Engineer: What is the target?

Analyst: An antibiotic biosynthesis monooxygenase from Gammaproteobacteria, or possibly one domain of it. The site spans helices, strands and connecting loops.

Engineer: The binder is an antibody Fv, and these are the sequences.

Target: MIVIIATMKVKEGSGPEFESVMSELADAVRKDEPGNIQYTINLTSDGDYVILEKYKDQAAVQAHQKATHFKTSFPKLSQHLDGPPKIQFLKEVY

Starting design: VH: QVQLQESGPGLVAPSQSLSITCTVSGFSLDLYPINWVRQPPGKGLEWLGMILDDGTKSYNSALKSRLSISKDNSKSQVFLKMNSLHTDDTARYYCARSEDLLMLYWGQGTTLTVSS VL: DIVLTQSPASLSASVGETVTITCRASGNIGLSLAWYQQKQGKSPQLLVYYASRLMDGVPSRFSGSGSGTQYSLKINSLQPEDFGSYYCQHGEIFTATFGGGTKLEIK

This is the structural model for those sequences.
């Protein structure tokens, strides 16, 4: 199991549009990526978005980033970002 | 202040092994990936590999058989090892911290010369 | 594996001119394309990410564009401090690759 935390800063006022596009992407990930276990969109108290992702293995992570639905959705997402995302990798312990 | 600094042997004979150390400060290796990139004299940048925050490693497929990356979180150090050196391995070697594979922070690099 | 082909390999231009550097990907990489500047004797610096997003502090005379397989870096009103080498870069979560570079020489 590979766990990913993607933290995204979003431009002021872009929250609702970002959530809308991310929800469509999350639906596509859940539908079309059999190696994805979790893909949830979360909001911190500071107003940052945190995507919690879980994959069966490294091949499933690679399939995600190569997926057509990711490549077509990301242009819509990137315009709302206020800088590069921070990506953390975790090993599931229990 | 995020800082990275490479240190290595400078000069190595062919067929020997290379060991380069990246010493970091201002952040934890538990939270950020470190990449290794080299640049032969007068040539372009070549990505060598990375070690992720969780210790997962990935390498340039063309060089994978000769490379090993490791780290010691308690010493804030990342290590690049390369076996079976030849003159084409002469380059400046960089370590770089990335976010989403965007390399925002680079060391100043250290030069390795492979010469008989 | 994705291969990035930059052109031209080198070019010379005068201060005040506009130049364009191109990067072609061997497959669809969407917006996952970055540009780095490397001045003589210095480490590379990230200029542009996601094909068109400028890093903070990068002058507005720089602009990136493209998607899919074709990408460009444009420098308007070239300044003396802009000379050096430029690299495109693509990253997937576990791999990265650089283009061959473009050396920009100021006349």

Analyst: Numbering is sequential along each chain. H: and L: mark the binder's heavy and light chains, and unprefixed residues are the target's. Every structure and outcome here comes from prediction, with nothing measured in an assay.

Engineer: What does tyrosine in place of L:Ile93, in CDR-L3, do?

Analyst: It is predicted to strengthen binding. Isoleucine packs against Val61, Gln65 and Phe89. Tyrosine keeps those neighbours and also reaches Ile4 and Ile87, though this model loses a backbone hydrogen bond to Gln65. The larger ring probably fills this mostly hydrophobic patch better. The candidate becomes the running best.

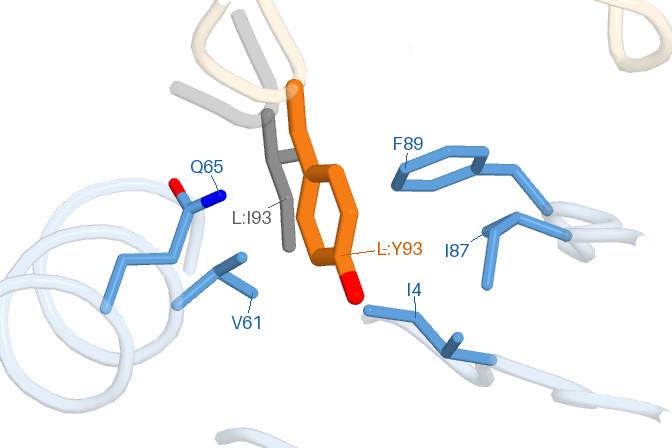
Tyrosine in place of L:Ile93 near Ile4, Val61, Gln65, Ile87 and Phe89, with the old side chain gray, the new one orange and the target blue. Each close-up shows one of several predicted models, with close polar atoms joined by dashes; only those that persist from model to model count as bonds in the text.

Engineer: And proline in place of L:Arg53, in CDR-L2?

Analyst: It scores far below the running best. Arginine hydrogen-bonds to the backbone of Ser78 and Leu81, despite the nearby positive charge of Lys11. Proline cannot donate those bonds and only grazes Ser78. New packing by L:Tyr50 and L:Met55 apparently fails to compensate.

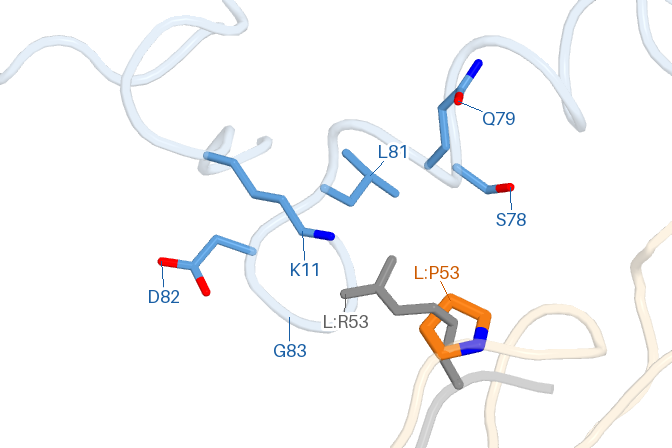
Proline in place of L:Arg53, with Lys11, Ser78 and Leu81.

Engineer: What about asparagine in place of L:Tyr50, in the same loop?

Analyst: That is expected to hurt badly. Tyrosine lies against Phe74 and Pro85, a nonpolar surface that a small amide would probably cover poorly. The candidate has no reliable predicted placement, so its contacts are unknown.

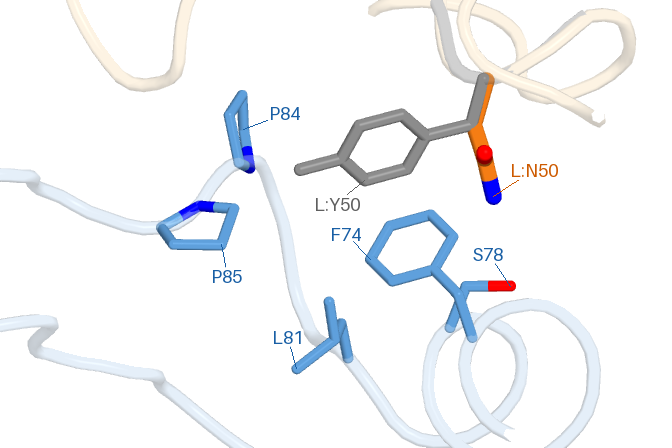
Asparagine in place of L:Tyr50, laid onto the earlier pose beside Phe74 and Pro85.

Engineer: How does tyrosine in place of H:Leu101, in CDR-H3, fare?

Analyst: It comes out ahead in the prediction and is carried forward. Neither residue touches the target consistently. Elsewhere, L:Glu92 gains packing with Gln65 and a salt bridge to Lys66, while H:Asp100 loses contact with Ile87. The effect may be indirect, through how the loops sit.

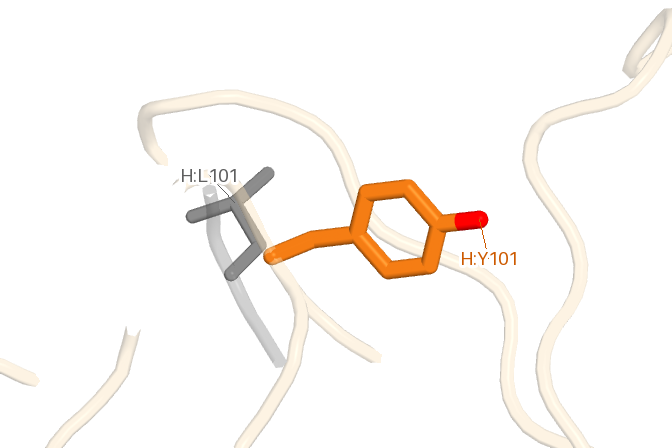
Tyrosine in place of H:Leu101, with no target residue close enough to draw.

Engineer: Isoleucine in place of H:Leu52, in CDR-H2?

Analyst: This is predicted to weaken binding. Both side chains rest on Phe89, so the contacts don't explain it. Branching nearer the backbone may fit less well.

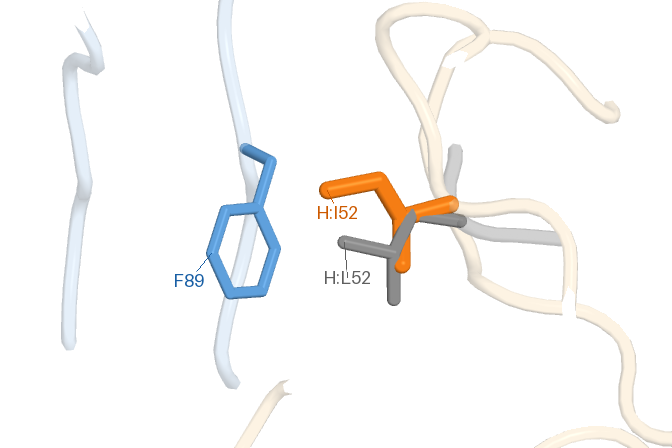
Isoleucine in place of H:Leu52, beside Phe89.

Engineer: What happens with asparagine in place of H:Leu31, in CDR-H1?

Analyst: It scores about level, and leucine stays. Leucine only brushes Lys86, Ile87 and Gln88, and asparagine brushes Lys86 and Gln88. Such a peripheral side chain seems to contribute little.

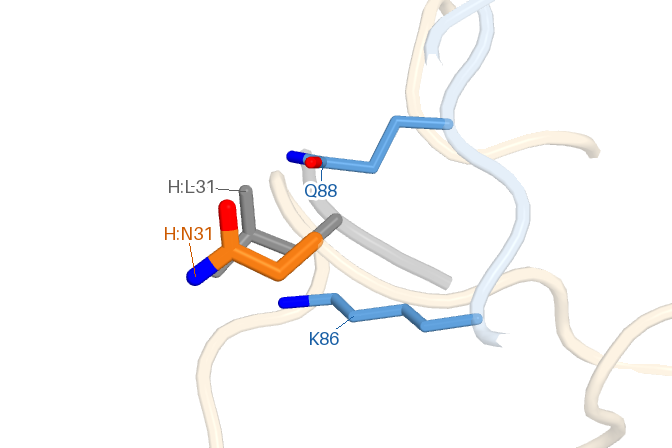
Asparagine in place of H:Leu31, with Lys86 and Gln88.

Engineer: And arginine in place of L:Tyr50?

Analyst: It is predicted to destabilize the complex greatly. In the running best, tyrosine covers Phe74, Leu81 and Pro85, while with arginine the model finds no dependable arrangement. Both a small polar and a long charged replacement fall far behind, which suggests this surface favors the ring.

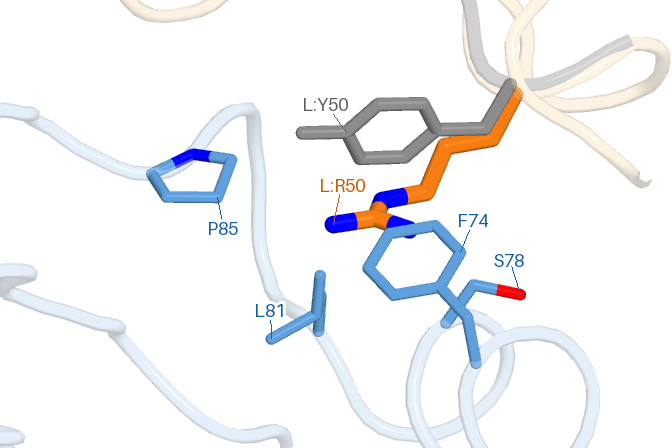
Arginine in place of L:Tyr50, laid onto the earlier pose near Phe74, Leu81 and Pro85.

Engineer: What does glutamate in place of H:Asp54, in CDR-H2, do?

Analyst: The prediction is essentially unchanged, so aspartate remains. Aspartate packs against Phe89 and Lys91, and glutamate against Phe89 and Leu90. The strand seems to accommodate either length of acidic side chain.

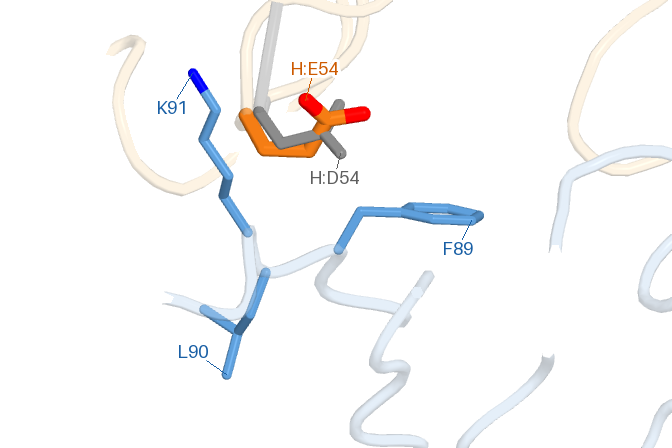
Glutamate in place of H:Asp54, with Phe89, Leu90 and Lys91.

Engineer: Leucine in place of L:Ser32, in CDR-L1?

Analyst: This is expected to help, and it joins the running best. Serine makes no lasting contact, whereas leucine reaches Phe74. Covering more of that ring plausibly outweighs the loss of a hydrogen bond from framework residue L:Tyr49 to the Gly83 backbone.

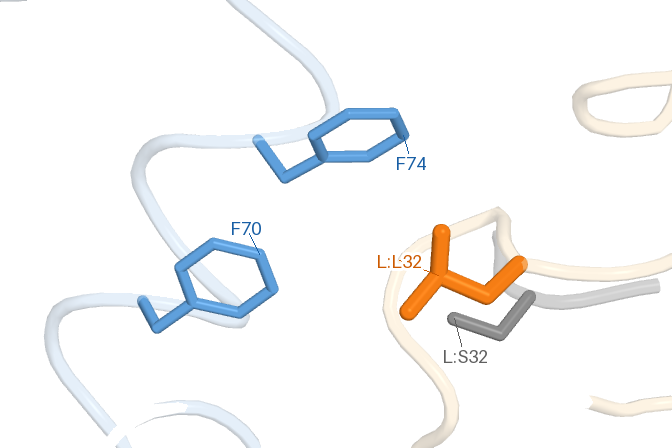
Leucine in place of L:Ser32, near Phe70 and Phe74.

Engineer: How about valine in place of H:Thr56, in CDR-H2?

Analyst: It comes out behind in the prediction. Threonine skims Gln58 and Lys91, and valine only Gln58. H:Asp53 also loses packing with Gln88, although L:Tyr49 and L:Tyr50 gain contacts. A hydroxyl may suit this polar edge better than a methyl, but the evidence is thin.

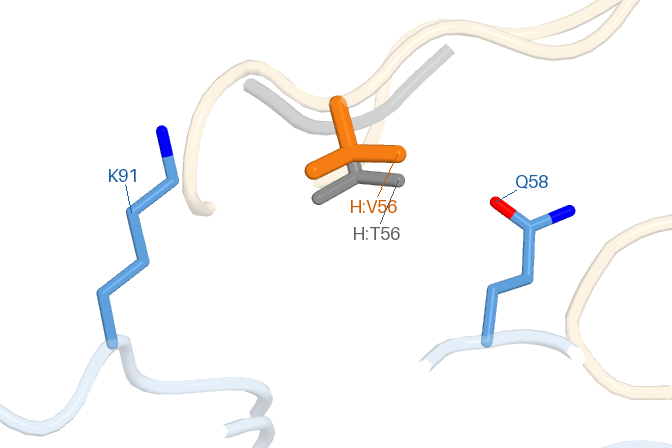
Valine in place of H:Thr56, with Gln58 and Lys91.

Engineer: And lysine in place of H:Tyr32, in CDR-H1?

Analyst: It scores below the running best. Tyrosine packs along Lys86, but lysine finds no stable partner, and the backbone hydrogen bond from H:Leu31 to Lys86 disappears. Repulsion between the lysines may add to the cost of losing the ring.

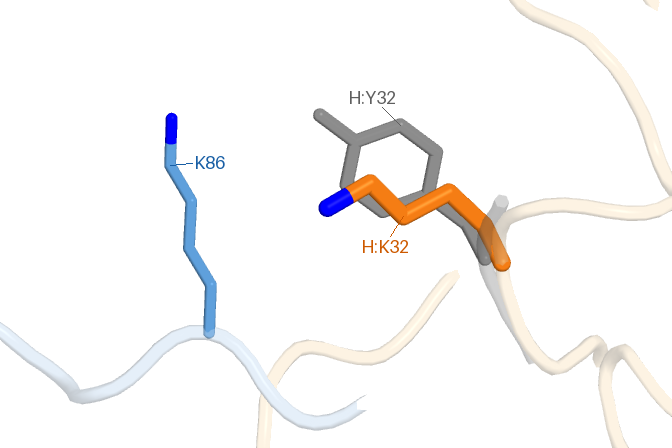
Lysine in place of H:Tyr32, near Lys86.

Engineer: What about serine in place of L:Phe94, in CDR-L3?

Analyst: That is predicted to weaken binding sharply. Phenylalanine sits against Gln58, Val61 and Gln62 on a helix and Phe89 on a strand. Serine just grazes Gln62, presumably leaving a gap where the ring bridged them.

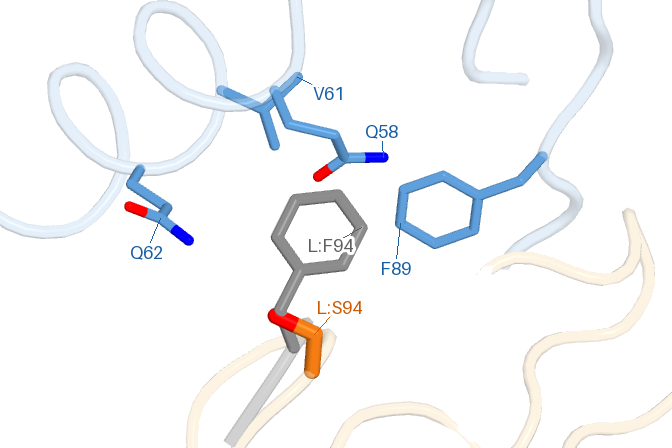
Serine in place of L:Phe94, with Gln58, Val61, Gln62 and Phe89.

Engineer: Glycine in place of H:Asp54?

Analyst: It falls far behind in the prediction. Glycine makes a backbone-to-backbone hydrogen bond with Phe89, but the packing on Phe89 and Lys91 goes, as does the bond from H:Leu31 to Lys86. Since glutamate is tolerated, side-chain bulk, negative charge or a less flexible loop may be what matters.

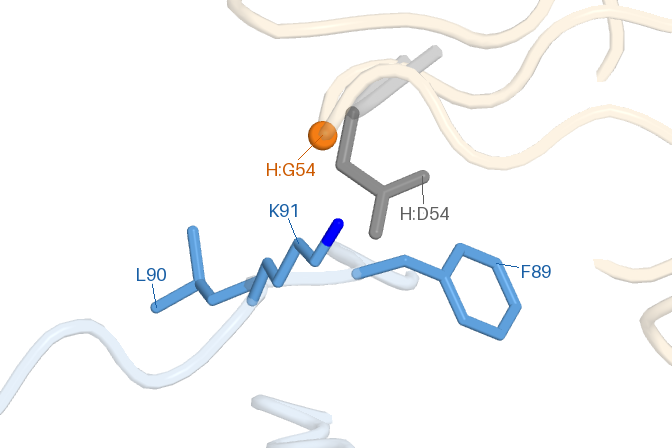
Glycine in place of H:Asp54, with Phe89, Leu90 and Lys91.

Engineer: What does serine in place of L:Thr95, in CDR-L3, do?

Analyst: It is predicted to make little difference and is not kept. Neither residue engages the target steadily. A salt bridge appears between H:Glu99 and Lys86, without a clear benefit.

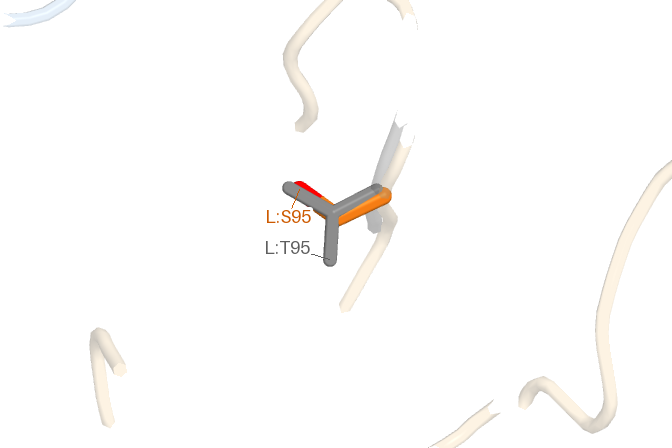
Serine in place of L:Thr95, with no target residue near enough to show.

Engineer: And glycine in place of L:Arg53?

Analyst: It is expected to hurt. The hydrogen bonds to Ser78 and Leu81 vanish, along with the one from H:Leu31 to Lys86, despite gains at L:Tyr49, L:Tyr50 and L:Met55. Taken with proline, this suggests arginine's bonds outweigh any repulsion from Lys11.

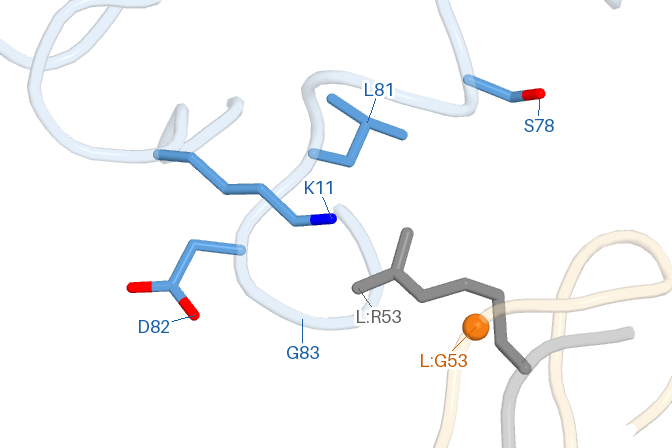
Glycine in place of L:Arg53, with Lys11, Ser78 and Leu81.

Engineer: How does proline in place of L:Asn28, in CDR-L1, fare?

Analyst: It is predicted to destabilize the complex. The backbone hydrogen bond to Lys71 survives, but asparagine's packing against that lysine does not. This loss, or a constrained loop, may outweigh the contacts that L:Tyr49 and L:Tyr50 gain.

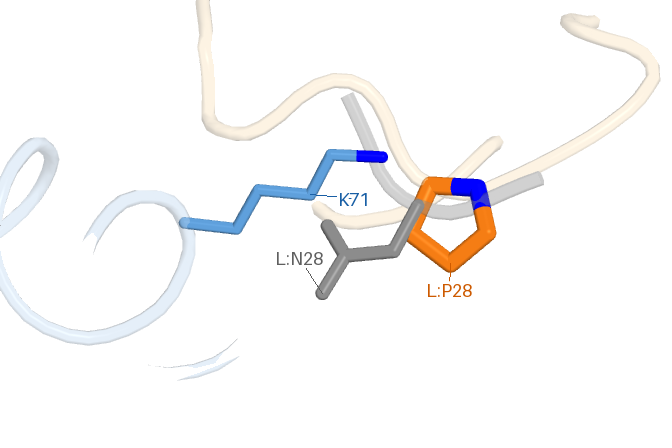
Proline in place of L:Asn28, beside Lys71.

Engineer: Which design is best overall?

Analyst: The one carrying L:Tyr93, H:Tyr101 and L:Leu32. It scores far above the start, and its interface is confidently predicted.

Final design: VH: QVQLQESGPGLVAPSQSLSITCTVSGFSLDLYPINWVRQPPGKGLEWLGMILDDGTKSYNSALKSRLSISKDNSKSQVFLKMNSLHTDDTARYYCARSEDYLMLYWGQGTTLTVSS VL: DIVLTQSPASLSASVGETVTITCRASGNIGLLLAWYQQKQGKSPQLLVYYASRLMDGVPSRFSGSGSGTQYSLKINSLQPEDFGSYYCQHGEYFTATFGGGTKLEIK

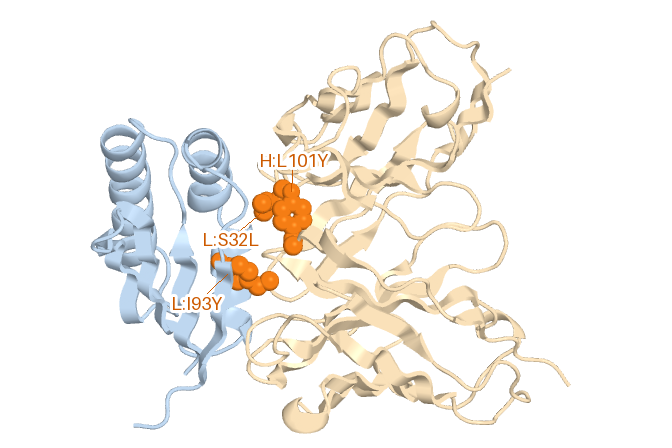
The final complex, with the target pale blue, the binder pale orange and the changed side chains as orange spheres.

Engineer: So what does this target want from a binder?

Analyst: The predictions favor large nonpolar side chains on two patches. L:Tyr93 and L:Phe94 cover the one around Val61 and Phe89, flanked by H:Leu52, while L:Tyr50 and L:Leu32 cover Phe74. Around these, they favor L:Arg53 donating hydrogen bonds to the target backbone, an acidic side chain at H:54, H:Tyr32 along Lys86, L:Asn28 by Lys71 and H:Thr56 at the polar edge. H:Tyr101 appears to help indirectly. They disfavor shrinking the contacting rings or swapping them for positive charges, proline at L:28 or L:53, and glycine at L:53 or H:54.